# Variants of a helical minibinder against CINTURNW_3053

The target was CINTURNW_3053, a bacterial protein of the UPF0237 family. Its binding site lay mainly across a set of beta strands, where hydrophobic and polar side chains sat close together.

Target sequence: MKAILTVLGQDKVGIIAGISHELQELDINILDVNQTIMQGYFTMIMMLDLEKSEKSFEDIKNSLVLKGESLGVNVKIQREEIFNSMHTL

Starting 92-residue minibinder: SRAEAVARAKSLVEGVLRMLFHQLNGIERALDEGKATQGHAKTLMQVGIIANFLQDEIDEENAPELDEAAKLLAEVVRRRNRLKRRVKKALQ

This is the structural model for those sequences.
């Protein structure tokens, strides 16, 4: 199962490292990363492979949201299937 | 608290909206100069993903303090959709 992780917030030290560490703890592979910093804001979009994680999608979502809160950023994760149906336009 | 959550959401949405308008302005200038690239198409896809995130944040808070931000976000989406069509045509 693939998912899209979106991270938004003010740019600060350790955002990428912190998110990547949490993904490693969850046994999640990063398939693609698109990251931009502009005018002090950080935006990052990751494609993730959840296949090897033994945690439920809800547990993964909660862990990443909590990690984002600790880093001072907003995090959203969506299953690729749901995302593709919403973005085919 | 709810007031703090709304303030954080407003700050995030307004800051990211400024960035999105900046990106769209740059793409429009490139189109007007005949300089569209595949990179512009990718940026417009990313603008769409970010706009959906911001819409979800606004909907979640359901607060009147975000009404002006919601109007600006709708404008971002309209401009992004127009520019997406222009970029697609320019790259054919």
């Amino acid at each position: 199962m693939k998912a899209i992780l979106t991270v938004l917030g003010q740019d600060k030290v350790g955002i990428i490292a912190g998110i990547s560490h949490e993904l490693q703890e969850l046994d999640i592979n990063i398939l693609d990363v698109n990251q931009t910093i502009m005018q002090g804001y950080f935006t990052m979009i990751m494609m993730l492979d959840l296949e090897k994680s033994e945690k439920s999608f809800e547990d993964i979502k909660n862990s990443l949201v909590l990690k984002g809160e600790s880093l001072g950023v907003n995090v959203k994760i969506q299953r690729e299937e749901i995302f593709n149906s919403m973005h085919t336009l | 608290s709810r007031a703090e959550a709304v303030a954080r959401a407003k700050s995030l949405v307004e800051g990211v909206l400024r960035m999105l308008f900046h990106q769209l302005n740059g793409i429009e200038r490139a189109l007007d100069e005949g300089k569209a690239t595949q990179g512009h198409a990718k940026t417009l896809m990313q603008v769409g993903i970010i706009a959906n995130f911001l819409q979800d944040e606004i909907d979640e808070e359901n607060a009147p303090e975000l009404d002006e931000a919601a109007k600006l976000l709708a404008e971002v989406v309209r401009r992004r959709n127009r520019l997406k069509r222009r970029v697609k045509k320019a790259l054919q």

The binder faced this site chiefly through helices 1 and 2. Each variant was built from, and compared with, the best design up to that point, called the reference. All structures and outcomes were computer predictions, not laboratory measurements.

1. With leucine in place of His22 and asparagine in place of Gln46, computed binding went up sharply. On helix 1, Leu22 kept the contact with target Met38 and added neighbouring Gln39, while on helix 2 the shorter Asn46 still rested on target Ile45. Binder Ser11 gained a hydrogen bond to target Tyr41, and binder Met19 reached target Thr36 and Tyr41, although binder Lys42 lost its bond to target Asn34. Helix 1 may have settled closer, but neither mutation could be credited alone. This variant became the reference.

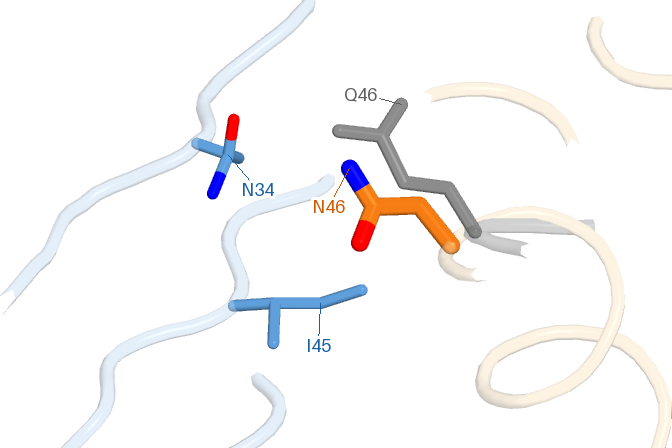
Asparagine in place of Gln46 near target Asn34 and Ile45, with the old side chain gray, the new one orange and target residues blue. In every panel, a dashed line is a polar contact in that particular model; the text counts only contacts that most of the models share.

2. Glutamate in place of Ile49 and serine in place of Phe53 were expected to reduce affinity greatly. On helix 2, Ile49 had covered target Ile45 and Phe83, and the Phe53 ring had spanned target Thr6, Leu8, Asn74, Val75 and Lys76. The variant could not be placed reliably on the target, plausibly because so much hydrophobic surface was gone.

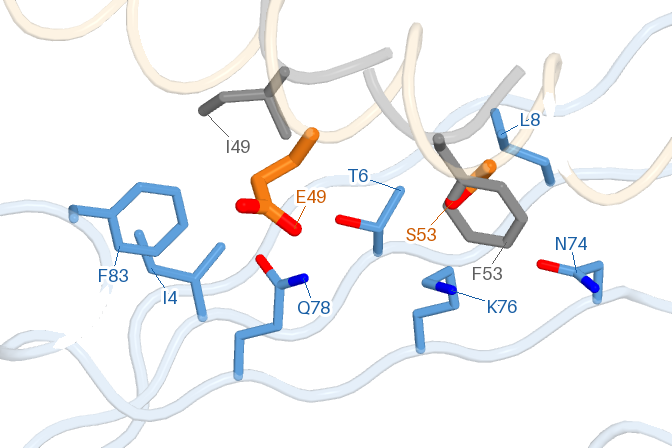
Serine in place of Phe53 and glutamate in place of Ile49, near target Thr6, Leu8, Lys76 and Phe83.

3. Tyrosine in place of Ser11, with valine in place of Met45, sent computed binding down. Tyr11 lay against target Gln10 and Tyr41 and kept the backbone hydrogen bond to the latter, but serine's side-chain bond was lost. Val45 made no lasting contact where methionine had reached target Leu89. Either loss may have outweighed the added aromatic surface.

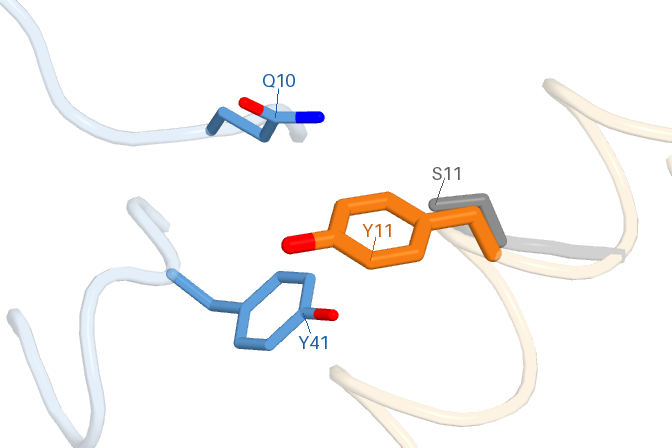
Tyrosine in place of Ser11, beside target Gln10 and Tyr41.

4. Isoleucine in place of Met19 and histidine in place of Leu22 were expected to enhance affinity. Ile19 held on to target Thr36, Met38 and Tyr41 but left target Thr43, which binder Val16 now touched. The restored His22 contacted only target Met38. A branched side chain less flexible than methionine may have suited this patch, though its effect was not isolated. The variant became the reference, carrying Ile19 and Asn46 forward.

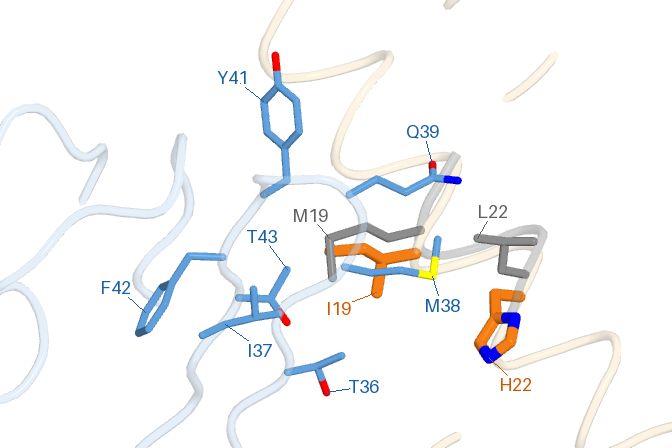
Isoleucine in place of Met19 and histidine in place of Leu22, near target Thr36, Met38, Gln39, Tyr41 and Thr43.

5. With leucine in place of Arg18 and aspartate in place of Phe53, computed binding dropped. On helix 1, Leu18 lost arginine's hydrogen bond to target Gln39. Asp53 hydrogen-bonded to target Thr6 but no longer reached target Leu8, Asn74 or Val75, suggesting that a polar bond was poor compensation for the ring's breadth.

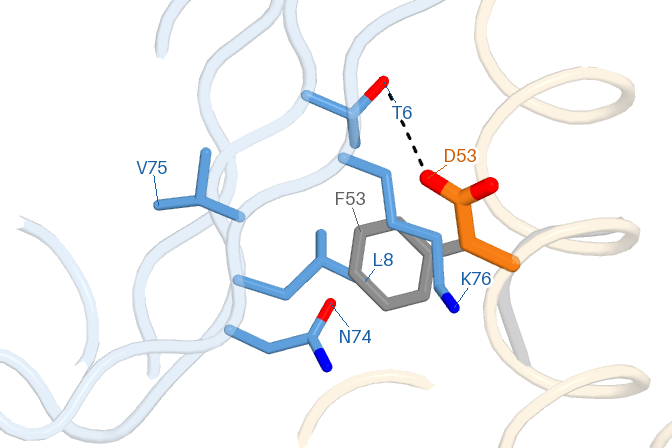
Aspartate in place of Phe53, near target Thr6, Leu8 and Lys76.

6. Tyrosine in place of Leu54 and serine in place of Asp56 drove computed binding far down. Leu54 had only grazed target Leu8, while Asp56 had formed a salt bridge with target Lys76. No dependable model of the complex emerged, so crowding by tyrosine and loss of the charge pair remained conjectures.

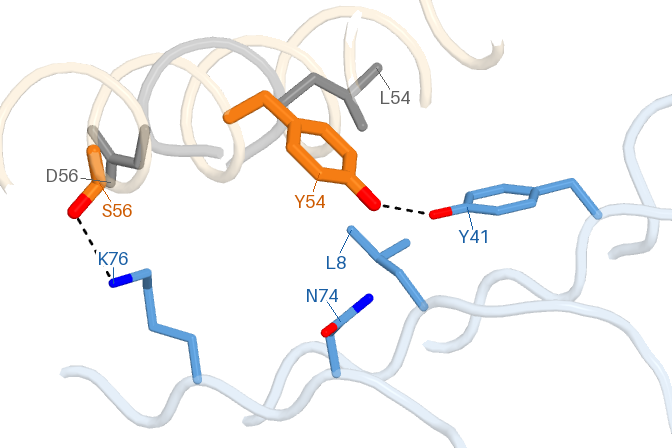
Tyrosine in place of Leu54 and serine in place of Asp56, near target Leu8, Tyr41, Asn74 and Lys76.

7. Valine in place of Ile50, together with leucine in place of Phe53, was expected to reduce affinity markedly. Val50 stayed on target Leu8 and Thr43 but lost Ile45, and Leu53 fell short of target Asn74 and Val75. Both remained hydrophobic, so size and shape probably mattered too.

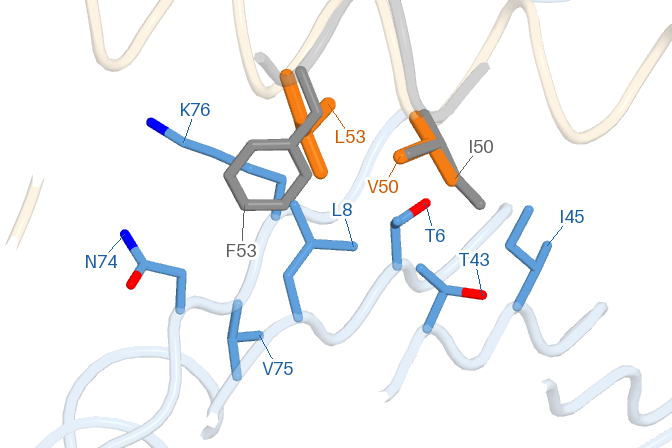
Leucine in place of Phe53 and valine in place of Ile50, near target Leu8, Ile45, Asn74 and Val75.

8. For glutamate in place of Arg18 and lysine in place of Phe53, computed binding fell steeply. Glu18 touched target Met38 instead of bonding to target Gln39. Lys53 hydrogen-bonded to target Asn74 but left Val75, and its positive charge beside target Lys76 may have been repulsive.

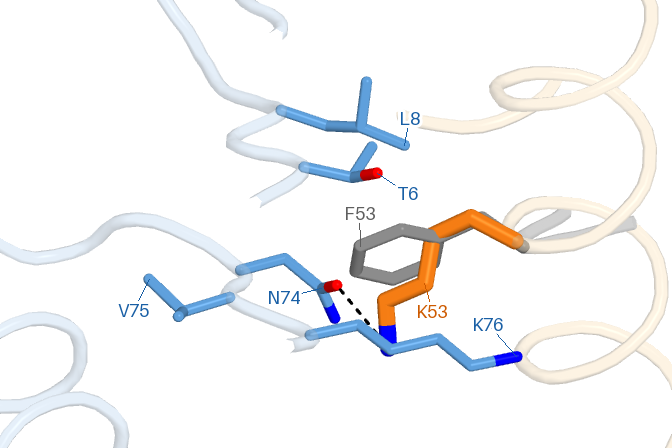
Lysine in place of Phe53, near target Asn74, Val75 and Lys76.

9. Glutamate in place of Leu12 and tyrosine in place of Phe53 lowered computed binding by a wide margin. Tyr53 retained all of phenylalanine's partners. Leu12, on helix 1, had nestled against target Leu8, Gly9 and Asn74, whereas Glu12 made only a hydrogen bond to that asparagine, and binder Glu57 lost its own bond there. The contacts pointed toward position 12, without ruling out a cost from tyrosine's hydroxyl.

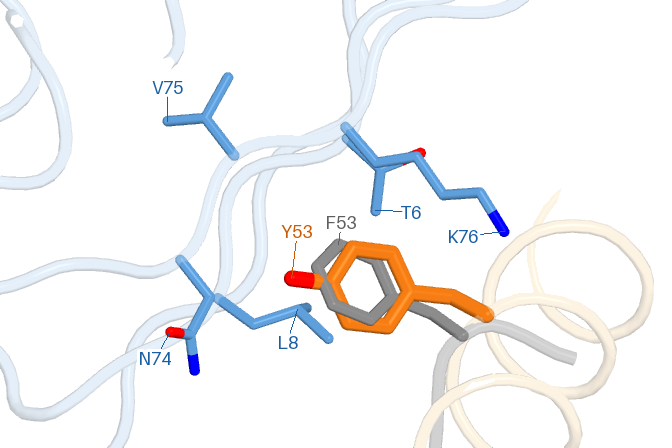
Tyrosine in place of Phe53, near target Thr6, Leu8 and Asn74.

10. Glutamine in place of Ser11 and isoleucine in place of Gln23 were expected to reduce affinity substantially. Gln11 kept only the backbone hydrogen bond to target Tyr41. Ile23 merely brushed target Thr36, to which glutamine had bonded. These polar links may have helped hold helix 1 in position.

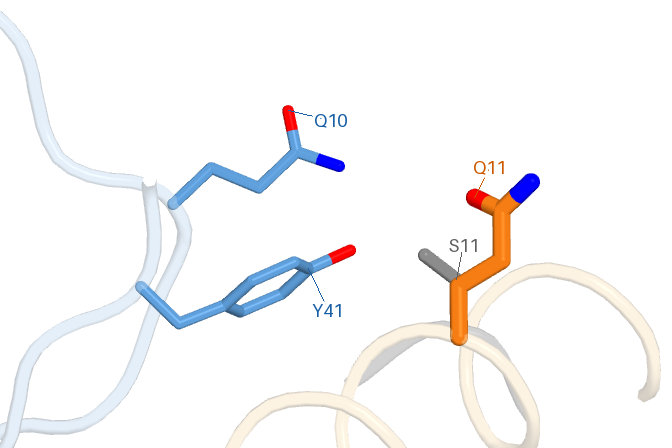
Glutamine in place of Ser11, beside target Gln10 and Tyr41.

11. With isoleucine in place of Ser11 and glutamate in place of Phe53, computed binding went down sharply. Ile11 leaned on target Tyr41 without serine's hydrogen bonds. Glu53 formed a salt bridge with target Lys76 but abandoned target Leu8, Asn74 and Val75. The new charge pair apparently could not offset these losses.

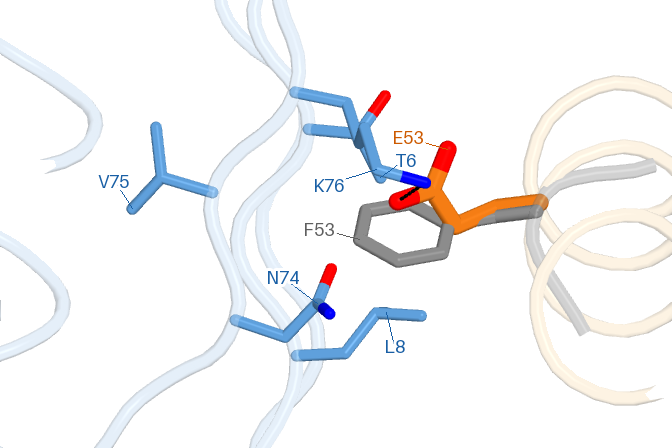
Glutamate in place of Phe53, near target Thr6, Leu8 and Lys76.

12. Glutamate in place of Asn46 and valine in place of Ile50 brought computed binding down. Glu46 remained on target Ile45 and added a hydrogen bond to target Asn34, while Val50 again lost touch with target Ile45. That recurring gap suggested that isoleucine's extra carbon was useful, though the longer, charged Glu46 could also have contributed.

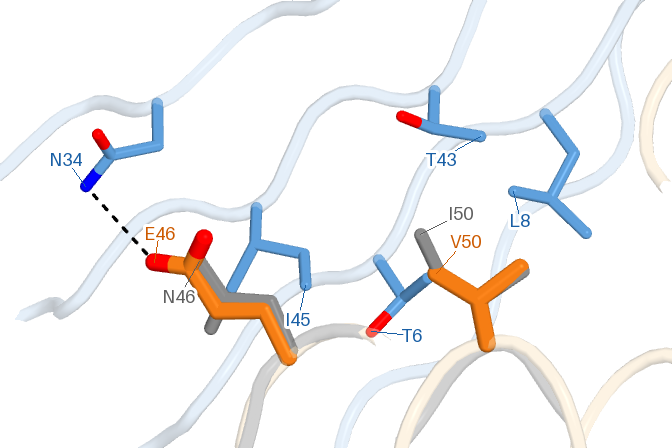
Valine in place of Ile50 and glutamate in place of Asn46, near target Leu8, Asn34, Thr43 and Ile45.

13. Threonine in place of Ile19, paired with aspartate in place of Asn46, was expected to reduce affinity greatly. The smaller Thr19 kept target Met38 but lost Thr36 and Tyr41. Asp46 still met target Ile45, now bringing a charge to that hydrophobic side chain. Both thinner packing and the cost of stripping water from a carboxylate were plausible causes.

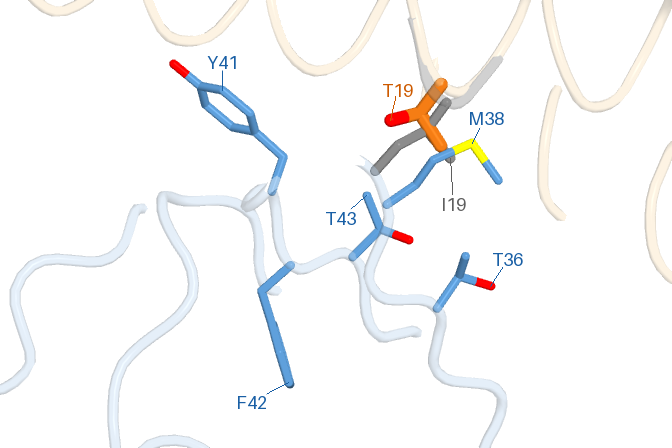
Threonine in place of Ile19, near target Thr36, Met38 and Tyr41.

14. Given asparagine in place of Ile50 and glutamate in place of Phe53, computed binding fell far below the reference. Asn50 hydrogen-bonded to target Thr43 but withdrew from target Leu8 and Ile45. Glu53 paired with target Lys76 while losing Asn74 and Val75. Polar bonds again seemed a weak substitute for hydrophobic coverage of the strands.

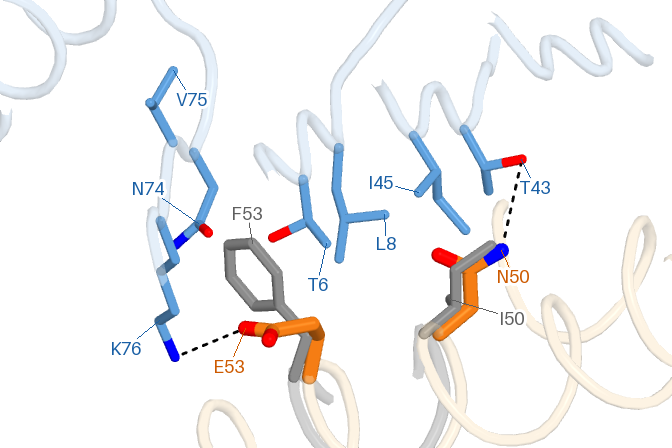
Glutamate in place of Phe53 and asparagine in place of Ile50, near target Leu8, Thr43, Ile45 and Lys76.

15. Phenylalanine in place of Leu12 and lysine in place of Ile19 sent computed binding steeply down. Phe12 exchanged target Gly9 for Tyr41, and Lys19 left target Thr36 and bonded to the backbone of target Gln39. The binder shifted, and its Ser11 lost the hydrogen bonds to target Tyr41. Added bulk, added charge or both may have displaced helix 1.

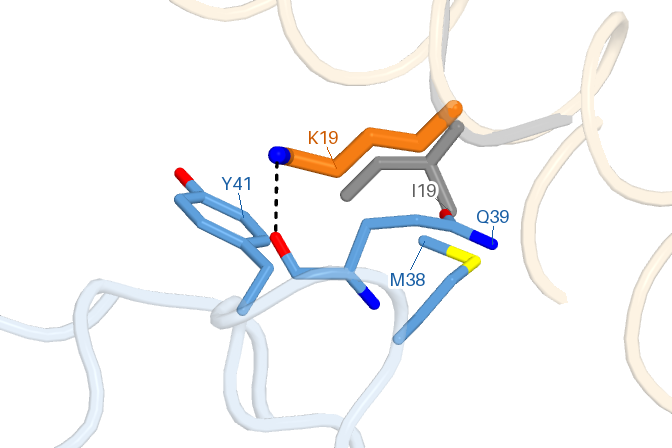
Lysine in place of Ile19 near target Met38, Gln39 and Tyr41, with the old binder overlaid on the new pose.

16. Tryptophan in place of His22 and isoleucine in place of Phe53 were expected to reduce affinity. Despite its size, Trp22 found no partner beyond target Met38. Ile53 missed target Asn74 and Val75, as leucine had, and binder Asp56 lost its salt bridge with target Lys76. A branched chain seemed unable to match the flat ring's reach.

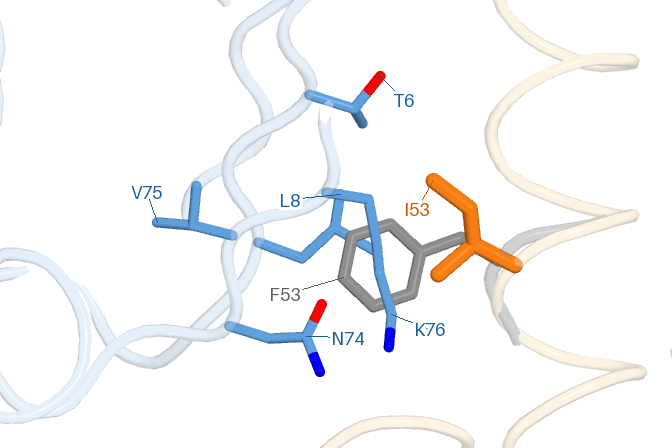
Isoleucine in place of Phe53, near target Asn74, Val75 and Lys76.

17. With leucine in place of Arg18 and alanine in place of Leu54, computed binding declined. Leu18 lay against target Met38 and Gln39 without arginine's hydrogen bond, while Ala54, like leucine, only skimmed target Leu8. Binder Ser11 also lost its bonds to target Tyr41, so weaker polar anchoring of helix 1 was a possible cause.

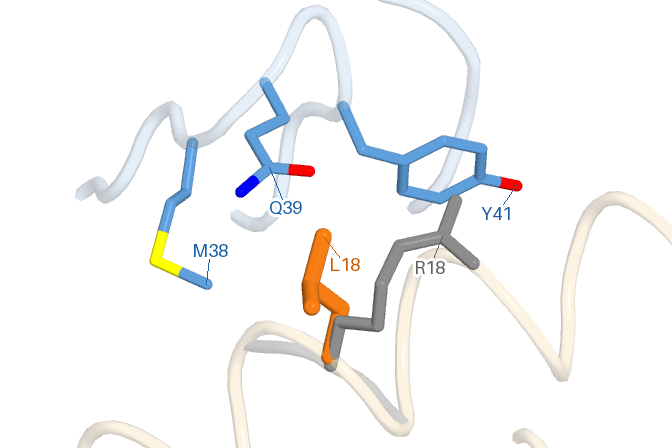
Leucine in place of Arg18, near target Met38, Gln39 and Tyr41.

The best design overall was variant 4, which differed from the start by isoleucine in place of Met19 and asparagine in place of Gln46. Its computed binding was far above the start's, and its interface was modelled with confidence.

Final sequence: SRAEAVARAKSLVEGVLRILFHQLNGIERALDEGKATQGHAKTLMNVGIIANFLQDEIDEENAPELDEAAKLLAEVVRRRNRLKRRVKKALQ

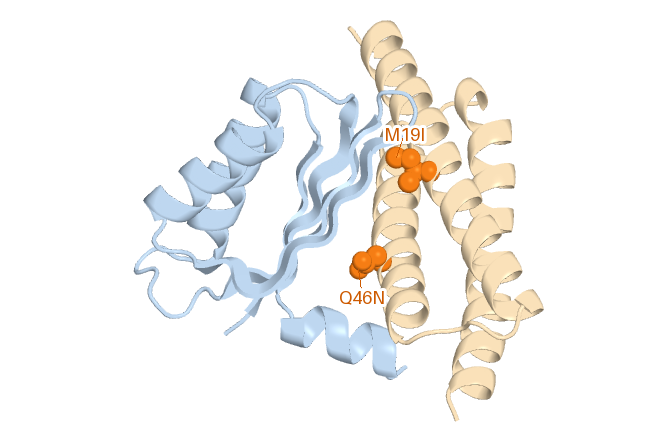
The whole final complex, with the target pale blue, the binder pale orange and side chains that differ from the start as orange spheres.

Because mutations came in pairs, the preferences at single positions remained inferences. The predictions favored a hydrophobic centre on helix 2: Phe53 stretching from target Thr6 and Leu8 to Asn74, Val75 and Lys76, with Ile49 and Ile50 over target Ile45 and a small, neutral Asn46 alongside. On helix 1 they favored aliphatic side chains, with Leu12 at target Leu8 and Ile19 among target Thr36, Met38 and Tyr41. Around this centre they favored keeping the polar links from binder Ser11, Arg18, Gln23, Asp56 and Glu57 to target Tyr41, Gln39, Thr36, Lys76 and Asn74, respectively. They argued against charges at binder positions 12, 19, 46, 49 and 53, smaller side chains at 50 and 53, and giving up the surrounding hydrogen bonds for nonpolar contact.